The target was L-threonylcarbamoyladenylate synthase from Chloroflexota.

Target sequence: MIKTRILSINDPQAIPASKRIIQQGGLIAFPTDTIYGVACDVFNPQAIEAIYAAKGRPVEKALPVLIGDYHQLAELILNPDRRLERITAAFWPGPLTLVLRKNHKIPHQLSADVTIGVRMPNLDFTLTLLRETGPLATTSANRFRGPNPVDANDVIAQLGGRIDLLIDGGVTPGQTASTVADLTGRDIRILRPGPISLADLQSVAIDE

Starting nanobody, numbered sequentially along the chain: EVQLVESGGGLVQAGGSLRLSCVASGITLSTIVMAWYRQPPGNERDWVATILLSMKFYADSVKGRFTVSRDNAKNTLYLQMNSLEPEDTATYYCWDSSQQIWGQGTLVTVSS

The predicted pose of the binder on its target:
Amino acid sequence: MIKTRILSINDPQAIPASKRIIQQGGLIAFPTDTIYGVACDVFNPQAIEAIYAAKGRPVEKALPVLIGDYHQLAELILNPDRRLERITAAFWPGPLTLVLRKNHKIPHQLSADVTIGVRMPNLDFTLTLLRETGPLATTSANRFRGPNPVDANDVIAQLGGRIDLLIDGGVTPGQTASTVADLTGRDIRILRPGPISLADLQSVAIDE
Amino acid sequence: EVQLVESGGGLVQAGGSLRLSCVASGITLSTIVMAWYRQPPGNERDWVATILLSMKFYADSVKGRFTVSRDNAKNTLYLQMNSLEPEDTATYYCWDSSQQIWGQGTLVTVSS
């Protein structure tokens, strides 16, 4: 087991250290607008495999991707349509995960399907981190089927010694499951209900 | 042959302006996702600007000075660069997401 470094969200080294670890194929944990996440470079197959090993997560369960800036979508997706622009303008940053066509550069280890789930979290530190690291393959910072990690102690209890760095940002709001909406087809499909309804999405996506 | 060809680079004094063009041949440029990148001498390639659908995004270092645009009839992506600074010196590349290809680049040198 390795020693997990812990840095405060307010430490000026929090983001530089995170960037170095991500570039080296390591694992970092950090707060989000819901719970703590554990993450790696989205384009590094070995780092992706390390998340599955650290969590004991089934490889069949794809990893969503977090972004800090809209332009980062360009590397992640193929063939977006106008609904993406309208929906993200209304609901990102926020509790909405969009399922989109996956760029060919993304490793199969992240998702074996032709799709990818993407979200822009609503927490300023985390947006700044993601702008510096690039897009991150990110999931809950717990052991598979473990309790939701809402503070640094929860993360250490489950993943301590299995990850390189934990950014301590205090207590997160707790889990609010994001809405998961599939935009790959003609109709918007809700794959998981959440705070943003199908009607909400349709009201901004309509173009005559 | 599929090619992206950048042009419009050159030597310019600080404070000056240039307009870069990127023309596709052998393919149609994406009307959805295209971008400009730059590689300063001795450094890594940096993101400059992106058009995603009708949205336009800029690196902090160029906001307010650079404008990305495209002309679908001419199959051309543009980068208007105003108030140029010596730090803008780089080889500028266009990139098309749907074809996942890069141009060969055009050199911009900004002298003080």

All structures and effects on binding described here were computed by a model, not measured.

## Mutant 1: L52I and S98E

Together, L52I in CDR2 and S98E in CDR3 were predicted to boost binding. Leu52 had only grazed the target's Tyr70, Leu73, Ala74 and Leu84, whereas isoleucine settled against Ala74. Ser98 had lacked a steady partner, but the longer glutamate reached the target's Leu78.

Elsewhere, the binder's Thr50 came to rest on target His71, and its Ser97 gained a backbone hydrogen bond to target Asn103. A closer fit probably helped, though neither edit could be credited alone. Both entered the baseline, the design on which further edits were made.

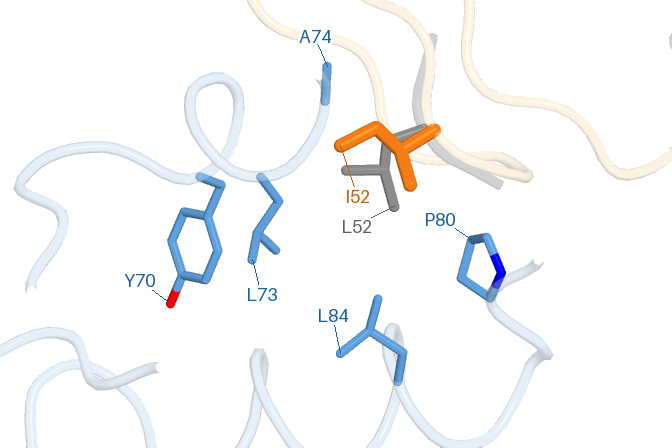
L52I near target Tyr70, Leu73, Ala74 and Leu84, with the old side chain gray, the new one orange and target residues blue. Only one of the repeated predictions is pictured each time, with dashes for its possible hydrogen bonds; only those that persist from model to model count as bonds in the text.

## Mutant 2: S97N

The calculation disfavored S97N in CDR3. Serine had hydrogen-bonded to the target's Asn103 and Ala74 backbone. Asparagine kept the Ala74 bond and reached the backbone of target Ile77, but let go of Asn103. The binder's Ile52 and Glu98 also lost their packing, suggesting that the larger amide disturbed the surrounding fit. Ser97 stayed.

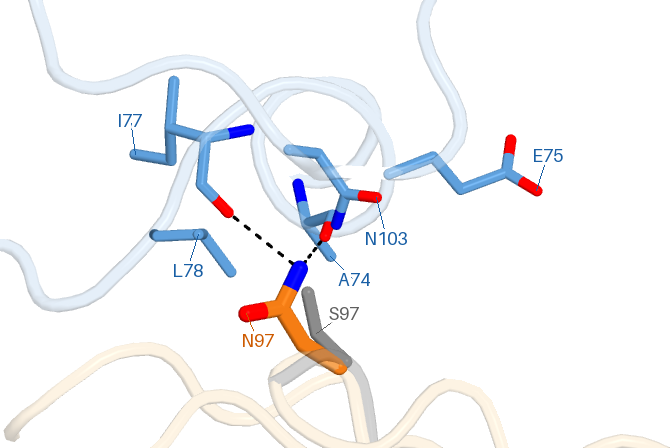
S97N beside target Ala74, Ile77, Leu78 and Asn103.

## Mutant 3: T31N and L53M

Combining T31N in CDR1 with L53M in CDR2 was predicted to diminish binding. Thr31 had made no lasting contact, and asparagine merely brushed the target's Pro80. Methionine lay against target Pro80 and Asp81, as leucine had, and extended to Arg82. Meanwhile, the binder's Ile52 slipped off target Ala74, a loss that may have outweighed the added reach. Neither edit was kept.

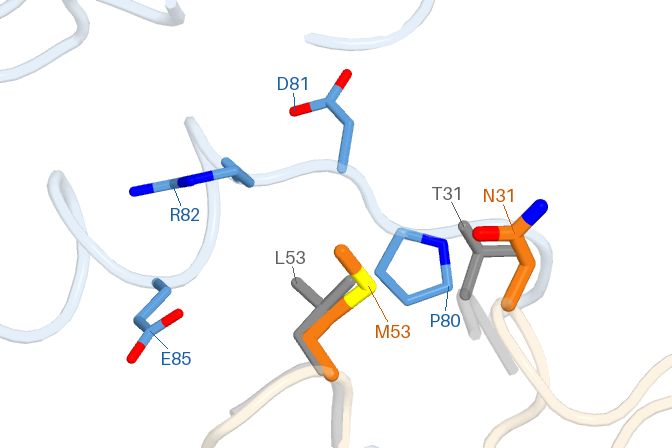
L53M and T31N with target Pro80, Asp81 and Arg82.

## Mutant 4: T50S and L53I

The CDR2 edits T50S and L53I were strongly disfavored, and the model could not place the nanobody reliably. In the baseline, Thr50 had rested on target His71, and Leu53 on target Pro80 and Asp81. One edit removed a methyl group and the other moved a branch closer to the backbone. Either could have spoiled the packing, and both were dropped.

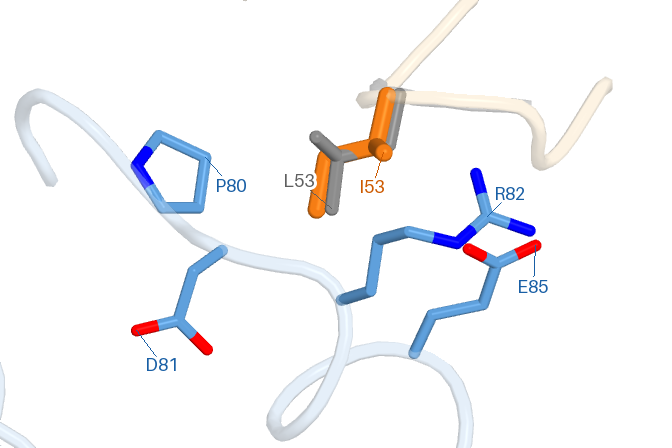
L53I alongside target Pro80, Asp81, Arg82 and Glu85.

## Mutant 5: I52Y and S97Y

Predicted binding fell sharply with I52Y and S97Y, and no dependable bound arrangement emerged. Ile52 had sat against the target's Ala74, while Ser97 had hydrogen-bonded to that residue's backbone and to target Asn103. Aromatic rings may have been too bulky so near the target helix, though the blame could not be divided between them. The baseline stood.

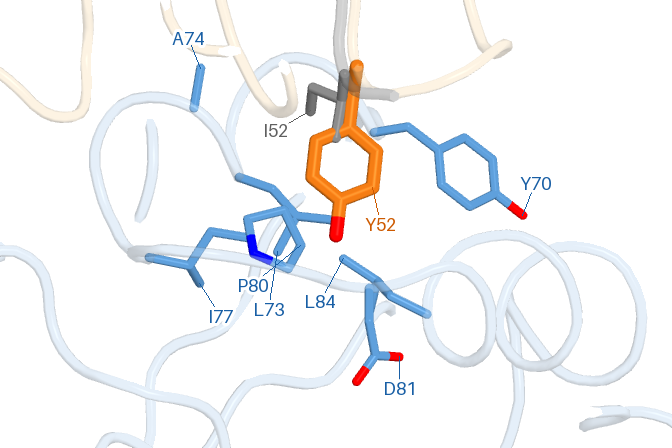
I52Y laid onto the baseline's pose, near target Tyr70, Leu73, Ala74 and Pro80.

## Mutant 6: M55W

M55W in CDR2 was predicted to diminish binding. Tryptophan preserved methionine's packing against the target's Glu85 and also reached Tyr70, while the binder's Ser97 lost its backbone hydrogen bond to target Asn103. These contacts did not clearly explain the decline, but covering more surface brought no advantage here. Met55 was retained.

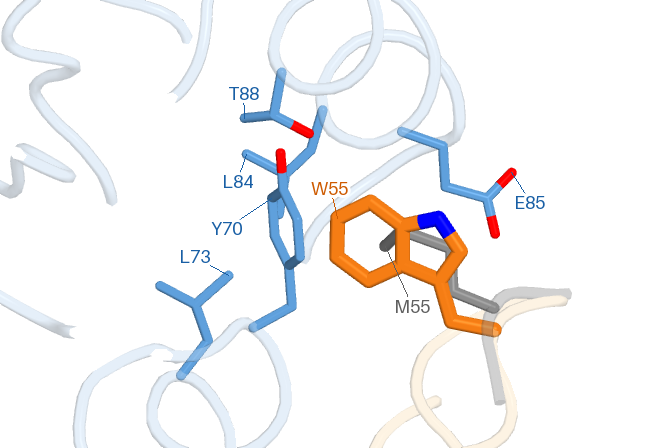
M55W among target Tyr70, Leu73, Leu84, Glu85 and Thr88.

## Mutant 7: T50S

On its own, T50S was strongly disfavored by the calculation, leaving the nanobody's placement uncertain. Serine kept threonine's hydroxyl but lacked its methyl group, which may have supported the packing on target His71 or steadied the binder's local shape. This edit was enough to account for the result of mutant 4, so the effect of L53I remained unknown. Thr50 stayed.

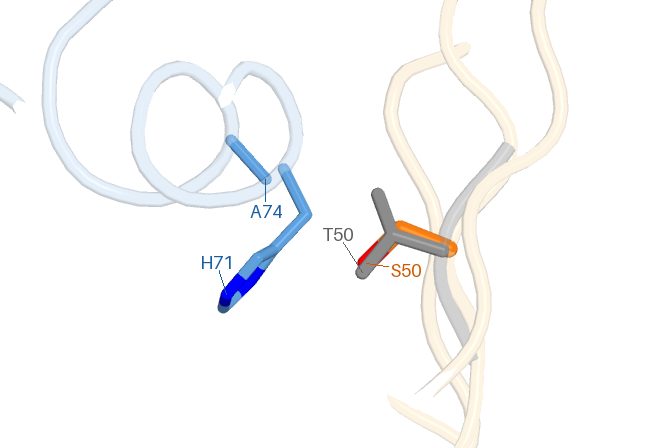
T50S next to target His71 and Ala74.

## Mutant 8: M55L and S97D

Pairing M55L with S97D was predicted to diminish binding greatly, and the model found no convincing complex. Branched leucine may have fitted target Glu85 less well than flexible methionine. Aspartate, normally unable to donate a side-chain hydrogen bond, may have been a poor substitute for serine beside the target's Ala74 backbone. Neither edit was tested alone, and both were discarded.

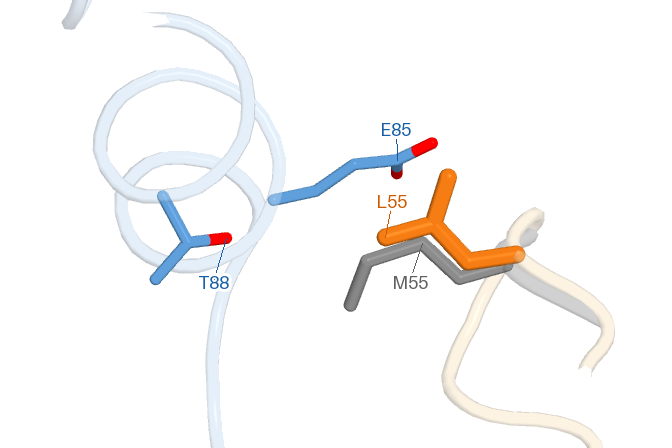
M55L overlaid on the baseline's pose, with target Glu85 and Thr88.

## Mutant 9: V33I

The calculation favored V33I in CDR1. Valine had touched the target's Ala74 and Pro80, and isoleucine held on to both while adding Ile77. Its extra carbon probably filled spare room in this hydrophobic patch. The binder's Ser97 lost its backbone hydrogen bond to target Asn103, so that particular bond appeared dispensable. Ile33 joined Ile52 and Glu98 in the baseline.

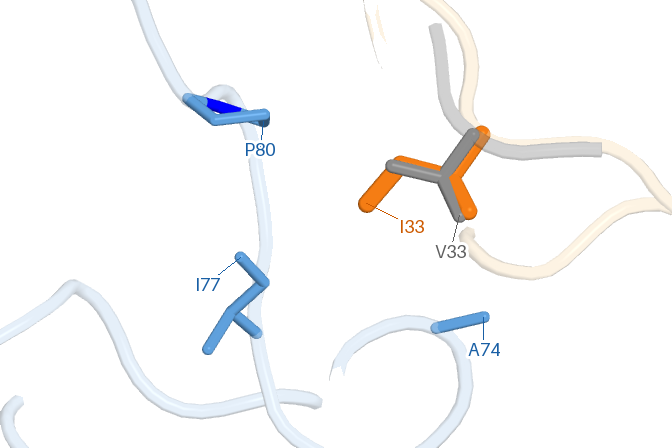
V33I with target Ala74, Ile77 and Pro80.

## Mutant 10: F57E

F57E in CDR2 brought a large drop in predicted binding. Phenylalanine had leaned on the target's Tyr70 and His71. Glutamate still touched both, but placed a negative charge near the target's Asp69. Repulsion between the acids, along with the loss of an aromatic partner for those rings, was the likely cause. The baseline kept Phe57.

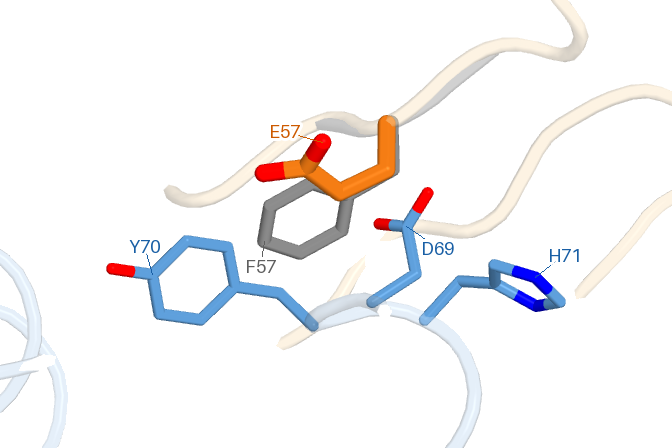
F57E beside target Asp69, Tyr70 and His71.

## Mutant 11: S97Q

S97Q was heavily disfavored by the calculation. Like asparagine before it, glutamine hydrogen-bonded to the backbone of target Ala74 and Ile77 while giving up serine's bond to target Asn103. The binder's Ile33 also lost its contact with Ile77. Both amides thus pointed to a site better suited to a small hydroxyl, and serine remained.

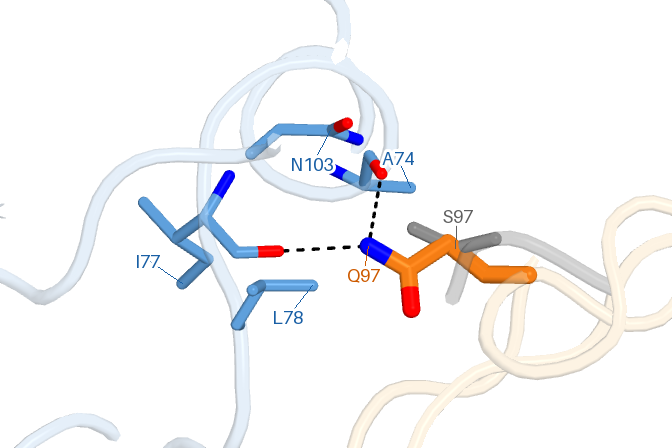
S97Q near target Ala74, Ile77, Leu78 and Asn103.

## Mutant 12: L53P

L53P was predicted to diminish binding substantially. Proline kept leucine's contact with target Pro80 but not Asp81, and the binder's Ile52 shifted from target Ala74 to Pro80. Over in CDR3, Ser97 lost its existing hydrogen bonds to target Ala74 and Asn103, regaining only the backbone bond to Asn103. Proline's rigid ring may have reshaped CDR2 and shifted the whole nanobody. The edit was dropped.

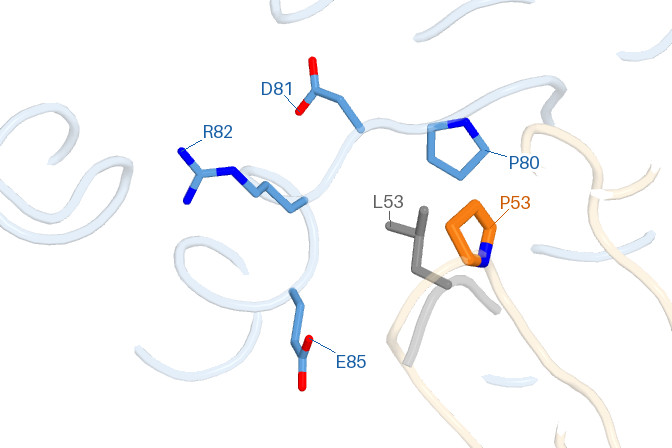
L53P with target Pro80, Asp81, Arg82 and Glu85.

## Mutant 13: E98N

The calculation disfavored E98N. Asparagine still lay against the target's Leu78, but the binder's Ile52 came away from target Ala74. The shorter, neutral side chain may have seated CDR3 differently, although the local contacts offered no clear reason. Glu98 stayed in the baseline.

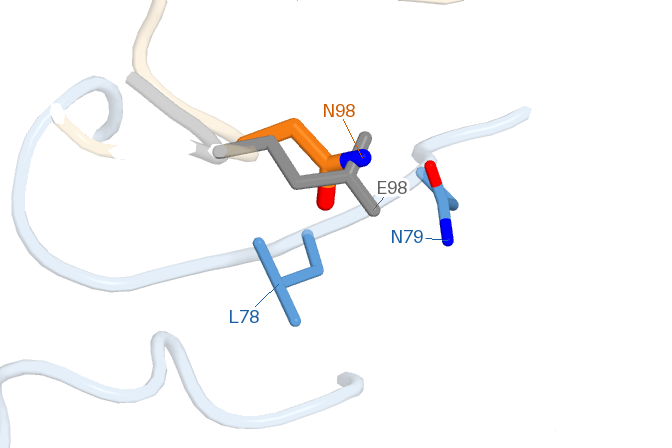
E98N next to target Leu78 and Asn79.

## Mutant 14: T50K and L53V

With T50K and L53V, predicted binding diminished. Lysine kept threonine's packing on target His71, hydrogen-bonded to its side chain and backbone, and reached target Ala74. Valine added target Arg82 to leucine's partners, Pro80 and Asp81. The binder's Tyr37 also gained a hydrogen bond to target Glu75, and its Ile52 met His71.

The richer contacts did not explain the outcome, though partly burying a charged lysine may have carried a cost. Neither edit was carried forward.

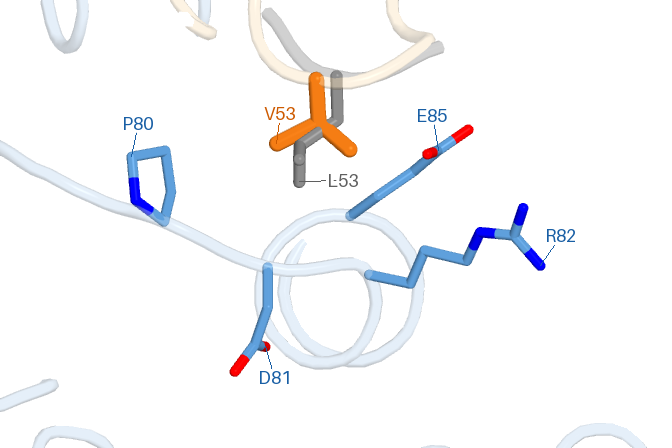
L53V beside target Pro80, Asp81 and Arg82.

## Mutant 15: I52Y and Q100D

I52Y together with Q100D in CDR3 was strongly disfavored, and the model settled on no reliable placement. Gln100 had rested against the target's Lys105, where an acid might seem a natural partner, and Ile52 against target Ala74. Tyr52 had also appeared in mutant 5, making its bulk a plausible culprit, but it was never tested alone. The baseline was unchanged.

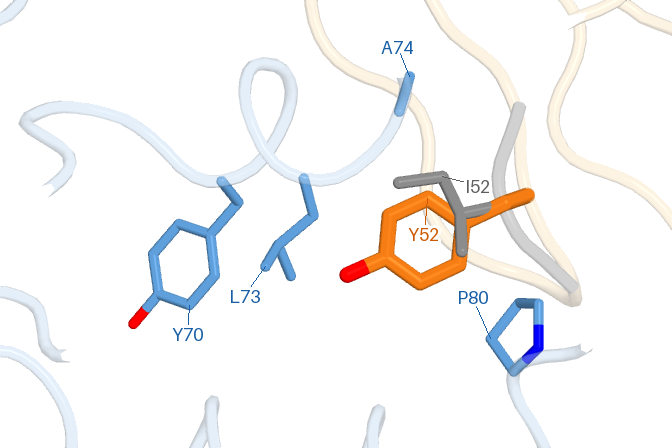
I52Y among target Tyr70, Leu73, Ala74 and Pro80.

## The final design and what the target wanted

The best design was mutant 9, carrying V33I, L52I and S98E. It was predicted to bind far better than the starting nanobody, with moderate confidence in the modelled interface.

Final sequence: EVQLVESGGGLVQAGGSLRLSCVASGITLSTIIMAWYRQPPGNERDWVATIILSMKFYADSVKGRFTVSRDNAKNTLYLQMNSLEPEDTATYYCWDSEQQIWGQGTLVTVSS

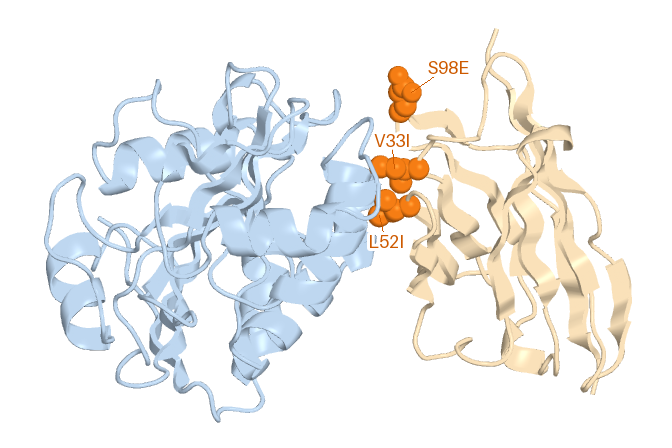
The final complex, with the target pale blue, the binder pale orange and the side chains changed by V33I, L52I and S98E as orange spheres.

The predictions favored a close fit against the target helix bearing Tyr70, His71 and Ala74, and against the loop from Ile77 to Asp81. Medium-sized hydrophobic side chains suited the center, with the binder's Ile33 spanning target Ala74, Ile77 and Pro80, its Ile52 on Ala74, and its Leu53 on Pro80 and Asp81. The binder's aromatic Trp47, Phe57 and Trp95 lined the helix, and its Thr50 was much preferred to serine against target His71.

Around this center, the calculation favored a small hydroxyl at binder position 97, bonded to target Asn103 and the Ala74 backbone. It also preferred methionine to tryptophan at 55, and glutamate to asparagine at 98. The binder's Ser54 and Gln100 met target Glu85 and Lys105, respectively, though their individual worth was untested.

The predictions argued against larger side chains at binder position 97, an acid at 57 near target Asp69, proline at 53 and, less certainly, tyrosine at 52. Extra contacts alone were no guarantee: the favored designs added modest packing while keeping the central fit intact.